User: How does this antibody Fv sit on its target, a bacterial HMA domain-containing protein?

Target: MKTLDLKIEGMSCGHCVMAVKKELSKLTGVTVESVEVGKARVQIDDAAVSPERLKKAIEEAGYRVVAYS

Starting design: VH: QVQLVQSGAEVKKPGSSVKVSCKASGGSLYNYYVSWVRQAPGQGLEWMGGIFQILGRTNYAQKFQGRVTITADESTSTAYMELSSLRSEDTAVYYCAREGNYVADEDTDDDDEKEIWGQGTTVTVSS VL: QSALTQPASVSASPGQSITISCTGTSSDVDALEYVSWYQQHPGKAPKLLIFDVSKRPSGVSHRFSGSKSGNTASLTISGLQAEDEADYYCASMGANGDDVFGTGTKVTVL

Predicted complex (target, then binder):
Amino acid sequence: MKTLDLKIEGMSCGHCVMAVKKELSKLTGVTVESVEVGKARVQIDDAAVSPERLKKAIEEAGYRVVAYS
Amino acid sequence: QVQLVQSGAEVKKPGSSVKVSCKASGGSLYNYYVSWVRQAPGQGLEWMGGIFQILGRTNYAQKFQGRVTITADESTSTAYMELSSLRSEDTAVYYCAREGNYVADEDTDDDDEKEIWGQGTTVTVSS
Amino acid sequence: QSALTQPASVSASPGQSITISCTGTSSDVDALEYVSWYQQHPGKAPKLLIFDVSKRPSGVSHRFSGSKSGNTASLTISGLQAEDEADYYCASMGANGDDVFGTGTKVTVL
């Protein structure tokens, strides 16, 4: 398991935070540690999920990943 | 300054429907979550549902599923809540609220867009 | 639907501090991930005091503070003033779009 911090553009409200959390929670191999305005922290299983899959899930919520760390 | 202006008070008979409007004056609803909340006389606040137009999402409280319809018209910056099969227990003040937007990296409060509530619409259901 | 439980009423004298609790029920262990607090004076729309557990919108007095521990969120009003006499509600946002208000607390300034 690897901890990954995401910086997310367009996520500025409480319902925005909860929408991103919902989409990330659908992903196998992803554990959501926190979601706050503009950022998320997840634990990922590198064998089960790719950074591209994380990006796509957030984009389907209507937001954009602009940085990883 | 953005204001949410709701339609006027209504008196309805049991079994009918009511449709309340909520217009953003001086702003937009498209990229904000808009909630509908009611309050019966002497009672607490009760969330009915909400709409997030930019995400194409509409949510309903389970209690109101099947009786409430929430819609919006981007061209007029107006959200609507329709409640059907009215009963006397539906007598309440109905509010719309536009959720605020907050800047994650800012230390100053001046850049935040505050949450805004409409003035409320009184719906009375009586025979 | 889960409800958030609040005490029905709290009272104190001017200048004192009070704390209002907001506790989730059995099926919503993490219901308090995003908590807001509202003040409502009679005949008026609610006013947002606290969002995201502890953050204040601009223009809200620093006398209002929010916190969370376990499955209980708290609103603290310090330096109680006559104008603080109102009803107070917590609210939470669910991941599936299920929002809920607390049962409400009437604050009386003695």
């Amino acid at each position: 398991m690897k901890t990954l911090d995401l910086k997310i553009e367009g996520m500025s409200c409480g319902h925005c935070v909860m929408a991103v959390k919902k989409e990330l929670s659908k992903l196998t191999g992803v554990t959501v540690e926190s979601v706050e305005v503009g950022k998320a922290r997840v634990q990922i299983d590198d064998a089960a999920v790719s950074p591209e899959r994380l990006k796509k899930a957030i984009e389907e919520a209507g937001y954009r990943v602009v940085a990883y760390s | 300054q953005v204001q949410l202006v709701q339609s006027g008070a209504e008196v309805k008979k049991p079994g009918s429907s009511v449709k309340v409007s909520c217009k953003a004056s001086g702003g937009s609803l498209y990229n904000y979550y808009v909630s509908w909340v009611r309050q019966a006389p002497g009672q607490g606040l009760e969330w009915m549902g909400g709409i997030f137009q930019i995400l194409g999402r509409t949510n309903y409280a389970q209690k109101f599923q099947g009786r409430v319809t929430i819609t919006a018209d981007e061209s007029t910056s107006t959200a609507y809540m329709e409640l059907s099969s009215l009963r006397s227990e539906d007598t309440a003040v109905y509010y719309c609220a536009r959720e605020g937007n907050y800047v994650a990296d800012e230390d100053t409060d001046d850049d935040d867009e505050k949450e805004i509530w409409g003035q409320g619409t009184t719906v009375t259901v009586s025979s | 639907q889960s409800a958030l439980t609040q005490p029905a009423s709290v009272s104190a004298s001017p200048g004192q501090s009070i704390t209002i609790s907001c506790t989730g029920t059995s099926s919503d262990v993490d219901a308090l991930e995003y908590v807001s607090w509202y003040q409502q004076h009679p005949g008026k729309a609610p006013k947002l005091l606290i969002f995201d557990v502890s953050k204040r919108p601009s223009g809200v007095s620093h006398r209002f503070s929010g916190s969370k521990s376990g499955n209980t969120a708290s609103l603290t009003i310090s330096g109680l003033q006559a104008e603080d006499e109102a009803d107070y509600y917590c609210a939470s946002m669910g991941a599936n779009g299920d929002d809920v208000f607390g049962t409400g607390t009437k604050v009386t300034v003695l």

Reply: It has no reliably predicted placement. All structures and binding effects here are computed, so experiments might show something different. Binder residues carry H: or L: for the heavy or light chain, numbered sequentially along each, while target residues have no prefix. Each candidate is compared with the template, the best design so far.

User: What does H:Tyr33Met/L:Glu33Asp/L:Ala95Leu do?

Reply: This candidate is predicted to bind more weakly. The swaps remove a ring from CDR-H1, shorten an acid in CDR-L1 and enlarge a CDR-L3 side chain. Neither design docks convincingly, so contacts cannot explain the result. The start remains the template.

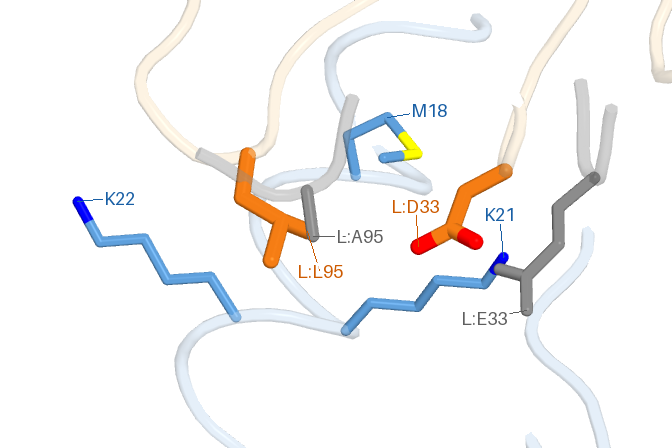
L:Glu33Asp/L:Ala95Leu is shown with old side chains gray, new ones orange, and target Met18, Lys21 and Lys22 blue. Dashes in these pictures mark polar contacts in a single prediction; only those that persist from model to model count as bonds in the text.

User: And L:Met93Arg/L:Asn96Ser?

Reply: It is also predicted to bind more weakly, and is dropped. CDR-L3 gains a positive charge and a smaller polar group, but the placement stays too uncertain to suggest a cause.

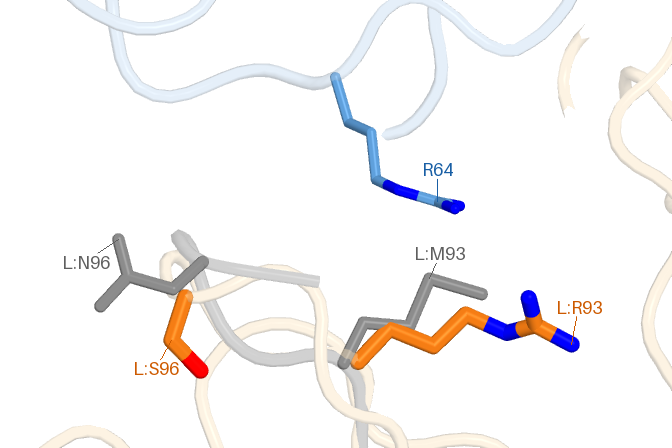
L:Met93Arg/L:Asn96Ser appears with target Arg64, the old binder laid onto the new pose.

User: What about H:Leu55Lys/L:Met93Ile?

Reply: The pair is predicted to bind far more tightly and becomes the template. A defined pose emerges: H:Lys55 in CDR-H2 hydrogen-bonds to the Gly62 backbone and lies against Tyr63, while L:Ile93 nestles against Gly14, His15 and Met18. Lysine plausibly suits an exposed loop carbonyl, and branched isoleucine the helix surface, though their contributions cannot be separated.

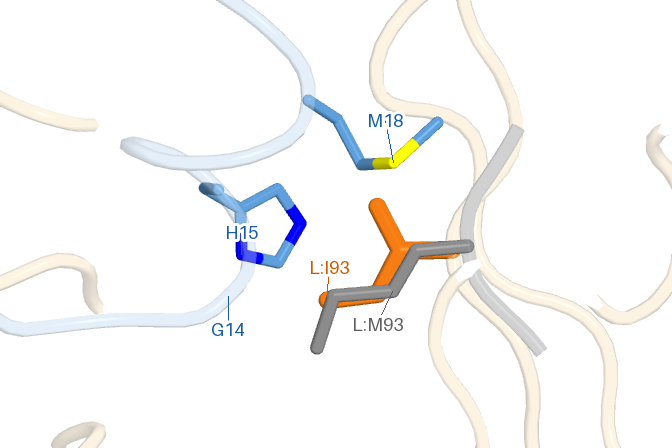
L:Met93Ile is shown with target Gly14, His15 and Met18.

User: How does H:Gly100Asp/L:Tyr34Glu/L:Asn96Gln fare?

Reply: It is predicted to bind much more weakly, so the template stays. L:Tyr34 in CDR-L1 covers Gly14, Val17 and Met18, whereas H:Gly100 only grazes Ser12 and Cys13, and L:Asn96 brushes Lys22. After the swaps, no dependable pose remains. Trading a ring for a charge beside a nonpolar patch is one likely cost.

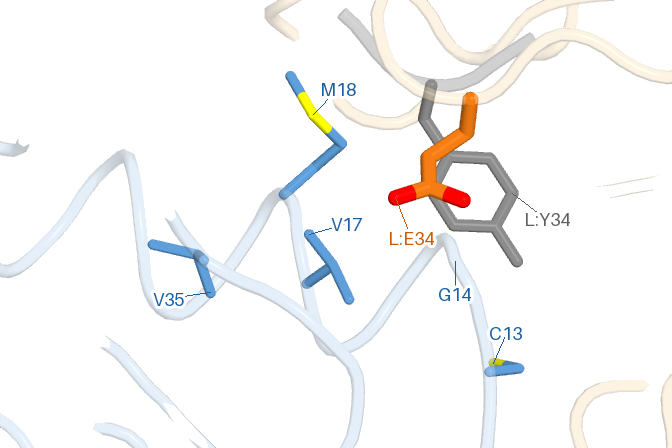
L:Tyr34Glu is shown with target Gly14, Val17 and Met18.

User: What happens with H:Tyr102Gln/L:Ala95Leu?

Reply: This candidate is predicted to bind more tightly, and both swaps carry forward. Where alanine scarcely reaches the helix, L:Leu95 rests against Met18, Lys21 and Lys22, perhaps exploiting their long nonpolar stretches. H:Gln102 in CDR-H3 keeps tyrosine's backbone-to-backbone hydrogen bond with Ser12. Elsewhere, hydrogen bonds form from H:Lys55 to the Gly10 backbone and H:Arg57 to Tyr63, while H:Asn101 loses its Ser12 bond and H:Ala104 leaves Val37.

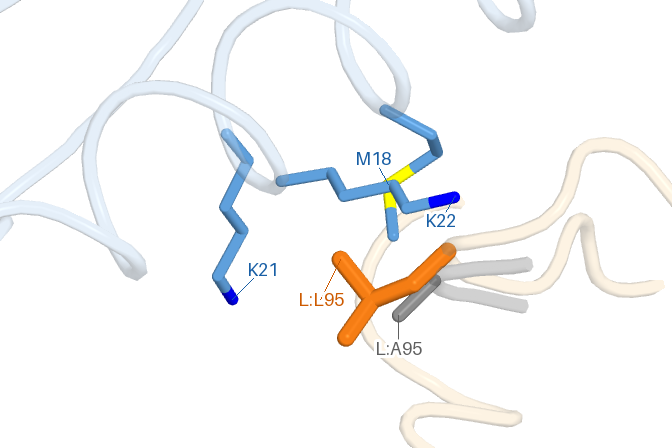
L:Ala95Leu is shown with target Met18, Lys21 and Lys22.

User: And H:Phe52Ile/H:Glu99Arg/L:Asp99Asn?

Reply: It is predicted to bind far more weakly and is discarded. In the template, H:Phe52 meets Cys16, H:Glu99 lies against Cys13 and hydrogen-bonds to the Gly14 backbone and His15, and L:Asp99 also bonds to His15. The candidate has no settled pose. Arginine cannot replace glutamate as a hydrogen-bond acceptor, which may contribute.

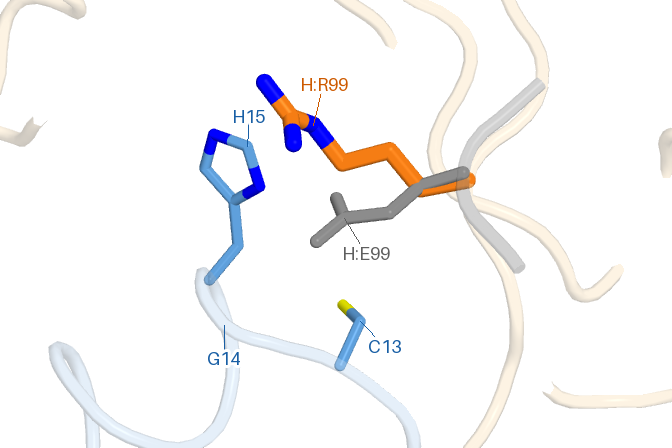
H:Glu99Arg appears with target Cys13, Gly14 and His15, the variant laid onto the earlier pose.

User: What does L:Asp30Gly/L:Gly94Ala do?

Reply: This pair is predicted to bind more weakly, leaving the template unchanged. L:Asp30 has no consistent target contact, and its replacement only skims Met18, as does either residue at L:94. A hydrogen bond from L:Asn96 to Lys22 disappears, but the contacts offer no clear explanation.

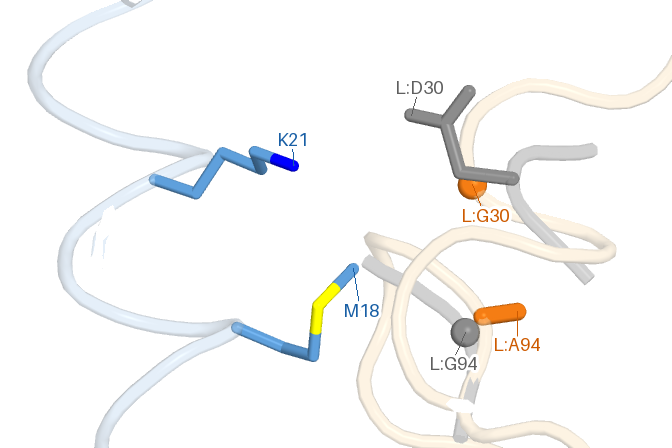
L:Asp30Gly/L:Gly94Ala is shown with target Met18 and Lys21.

User: How about L:Lys55Ile/L:Gly97Gln?

Reply: Predicted binding is about the same, so the template stands. Removing L:Lys55 in CDR-L2 costs a salt bridge with Glu36, while L:Gln97 settles against His15 and Ala19, where glycine only brushes His15. The loss and gain may cancel.

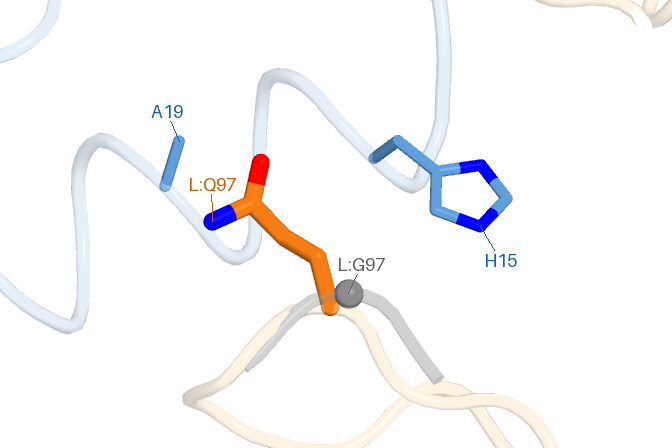
L:Gly97Gln is shown with target His15 and Ala19.

User: And L:Tyr34Trp/L:Leu95Glu?

Reply: It is predicted to bind more weakly and is set aside. Tryptophan keeps Gly14 and Val17 but exchanges Met18 for Cys13. Glutamate only skims Met18, Lys21, Lys22 and Ser25, forming no salt bridge despite the nearby lysines. Both swaps loosen contact with Met18, suggesting that covering this methionine matters.

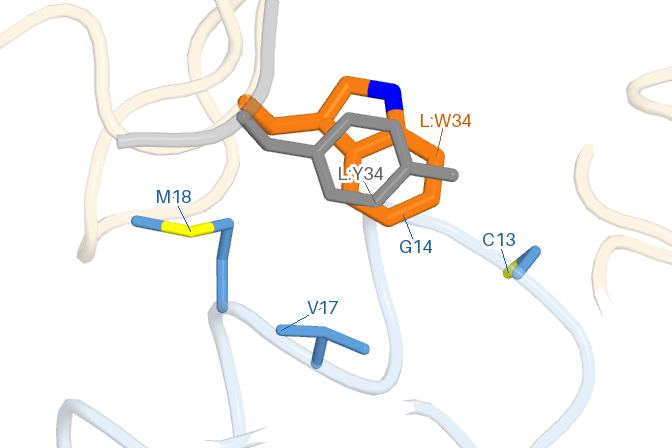
L:Tyr34Trp is shown with target Cys13, Gly14, Val17 and Met18.

User: What comes of H:Ala104Pro/L:Glu33Asp/L:Gly94Leu?

Reply: This candidate is predicted to bind more tightly and takes over as template. H:Pro104 lightly touches Val37, where alanine has no stable contact. L:Asp33 preserves glutamate's Met18 contact and Lys21 salt bridge, and L:Leu94, like glycine, only grazes Met18. The L:Asn96 bond to Lys22 is lost here too, so it seems dispensable. Proline might stiffen CDR-H3, but the contacts leave the gain unexplained.

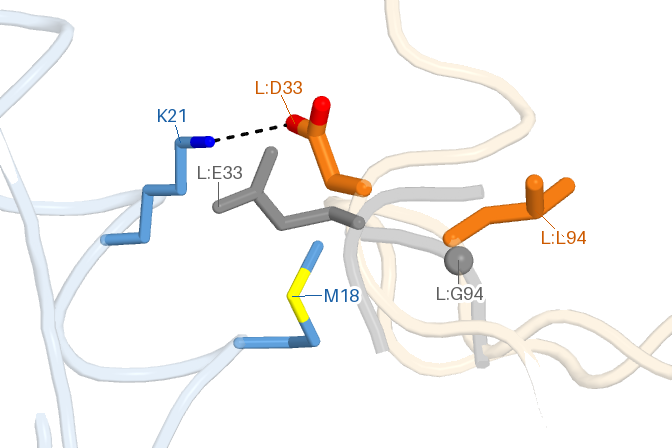
L:Glu33Asp/L:Gly94Leu is shown with target Met18 and Lys21.

User: What about H:Arg57Thr/L:Ile93Gly?

Reply: It is predicted to bind much more weakly, and neither swap is kept. Threonine loses arginine's hydrogen bonds to Tyr63 and the Ala61 backbone. Glycine reduces isoleucine's fit against Gly14, His15 and Met18 to a faint Met18 touch. The pose shifts, probably because both supports are gone: L:Asp30 gains a Lys21 salt bridge, but other contacts with Ser12, Cys13 and Met18 slip away.

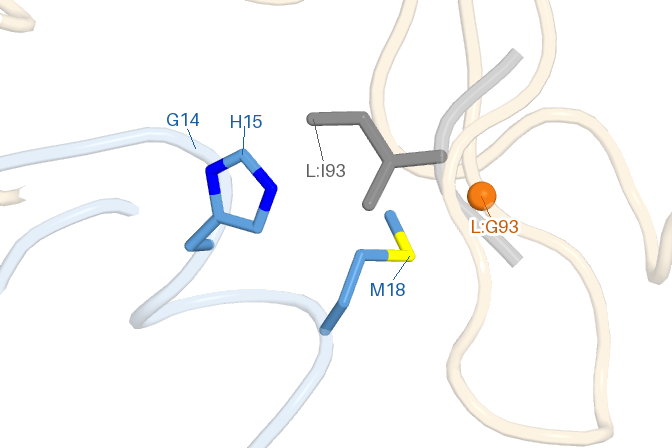
L:Ile93Gly is shown with target Gly14, His15 and Met18.

User: How does H:Gly100Met/L:Gly97Leu fare?

Reply: The pair is predicted to bind more tightly, giving a new template. L:Leu97 trades glycine's slight His15 contact for a fit against Met18, Ala19 and Lys22. H:Met100, like glycine, hardly engages Ser12 and Cys13, although H:Gln102 now meets Cys13 and Val37 as H:Val103 eases off Ser12. Added nonpolar cover on the helix could explain the gain, as could the CDR-H3 adjustment.

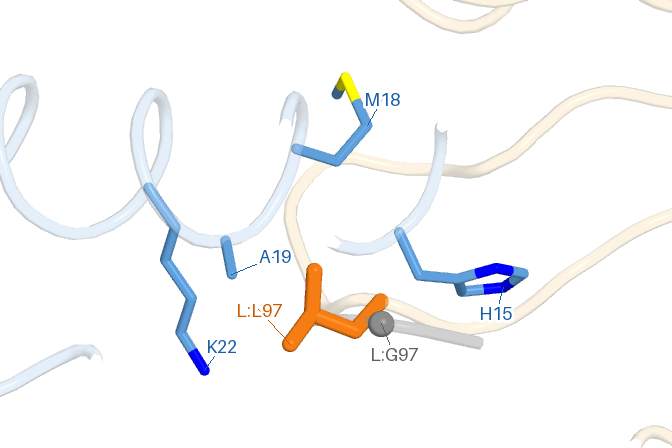
L:Gly97Leu is shown with target His15, Met18, Ala19 and Lys22.

User: And H:Phe52Leu/L:Ile93Thr?

Reply: This candidate is predicted to bind far more weakly, so the template holds. Phenylalanine presses against Cys13 and Cys16, whereas leucine merely brushes Cys16 and Tyr63. Threonine retains His15 and Met18 but loses Gly14, and H:Lys55 loses its Gly10 bond. Both smaller side chains probably fill this surface less well.

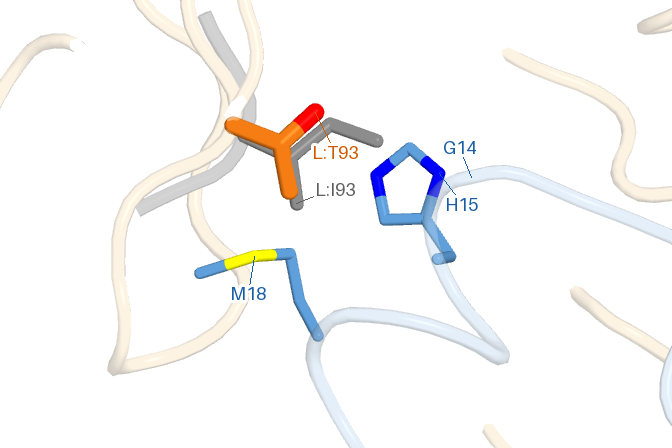
L:Ile93Thr is shown with target Gly14, His15 and Met18.

User: What does H:Tyr33Ser/H:Val103Ile do?

Reply: It is predicted to bind more weakly and is dropped. Serine gives up tyrosine's contact with His15 and only grazes Cys13, while H:103 stays peripheral near Met11 and Val37. H:Phe52 moves from the cysteines to His15, perhaps filling the vacancy. H:Gln53 gains hydrogen bonds to Gly10 and Ser12, but H:Lys55 loses its Gly10 bond.

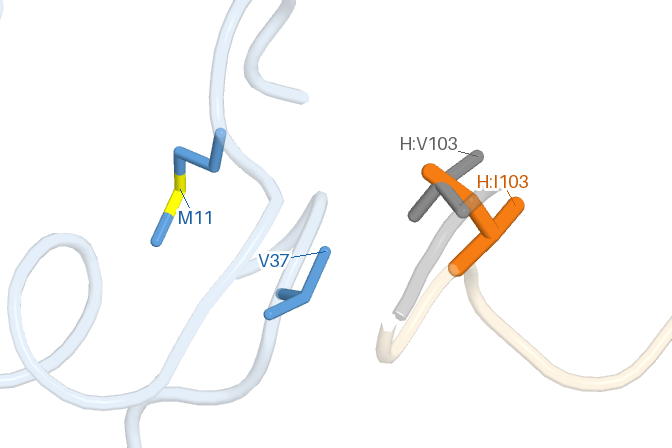
H:Val103Ile is shown with target Met11 and Val37.

User: What about H:Gln102His/L:Tyr34Leu?

Reply: The pair is predicted to bind much more weakly, and the template stays. Histidine keeps the Ser12 backbone bond but loses glutamine's contacts with Cys13 and Val37. Leucine meets the same residues as tyrosine. Elsewhere, L:Asp33 comes off Met18, while H:Asn101 gains a bond and close contact with Ser12. These changes only partly explain so large a drop.

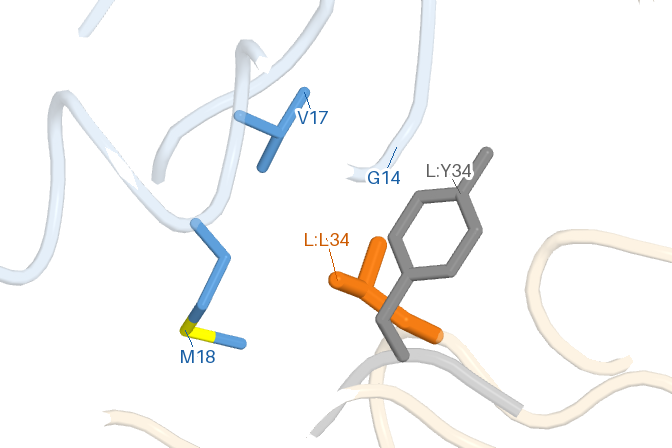
L:Tyr34Leu is shown with target Gly14, Val17 and Met18.

User: Which design is best overall?

Reply: The one carrying H:Leu55Lys/H:Gly100Met/H:Tyr102Gln/H:Ala104Pro and L:Glu33Asp/L:Met93Ile/L:Gly94Leu/L:Ala95Leu/L:Gly97Leu. It is predicted to bind far more tightly than the start, with a confidently modelled interface.

Its sequence: VH: QVQLVQSGAEVKKPGSSVKVSCKASGGSLYNYYVSWVRQAPGQGLEWMGGIFQIKGRTNYAQKFQGRVTITADESTSTAYMELSSLRSEDTAVYYCAREMNQVPDEDTDDDDEKEIWGQGTTVTVSS VL: QSALTQPASVSASPGQSITISCTGTSSDVDALDYVSWYQQHPGKAPKLLIFDVSKRPSGVSHRFSGSKSGNTASLTISGLQAEDEADYYCASILLNLDDVFGTGTKVTVL

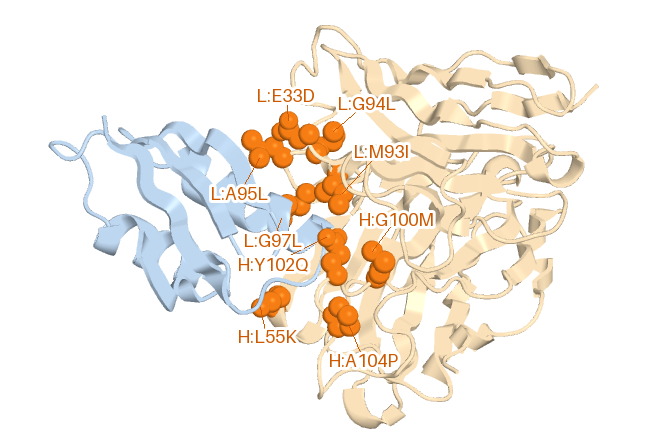
The final complex shows the target pale blue, the binder pale orange and side chains differing from the start as orange spheres.

User: What does this target want from a binder?

Reply: The predictions favor nonpolar cover along the helix around Met18, from L:Ile93, L:Leu95, L:Leu97 and the ring of L:Tyr34, with an acid at L:33 pairing with Lys21. Around Cys13, His15 and Cys16, they favor aromatic rings at H:33 and H:52 and hydrogen-bonding acids at H:99 and L:99. The target's loops appear to suit long donors, H:Lys55 and H:Arg57, near Tyr63, and H:Gln102 beside Ser12 and Val37.

They argue against shrinking L:Ile93, removing those rings, placing acids at L:34 or L:95, or reversing the charge at H:99. Because every candidate combines swaps, each positional preference remains an inference.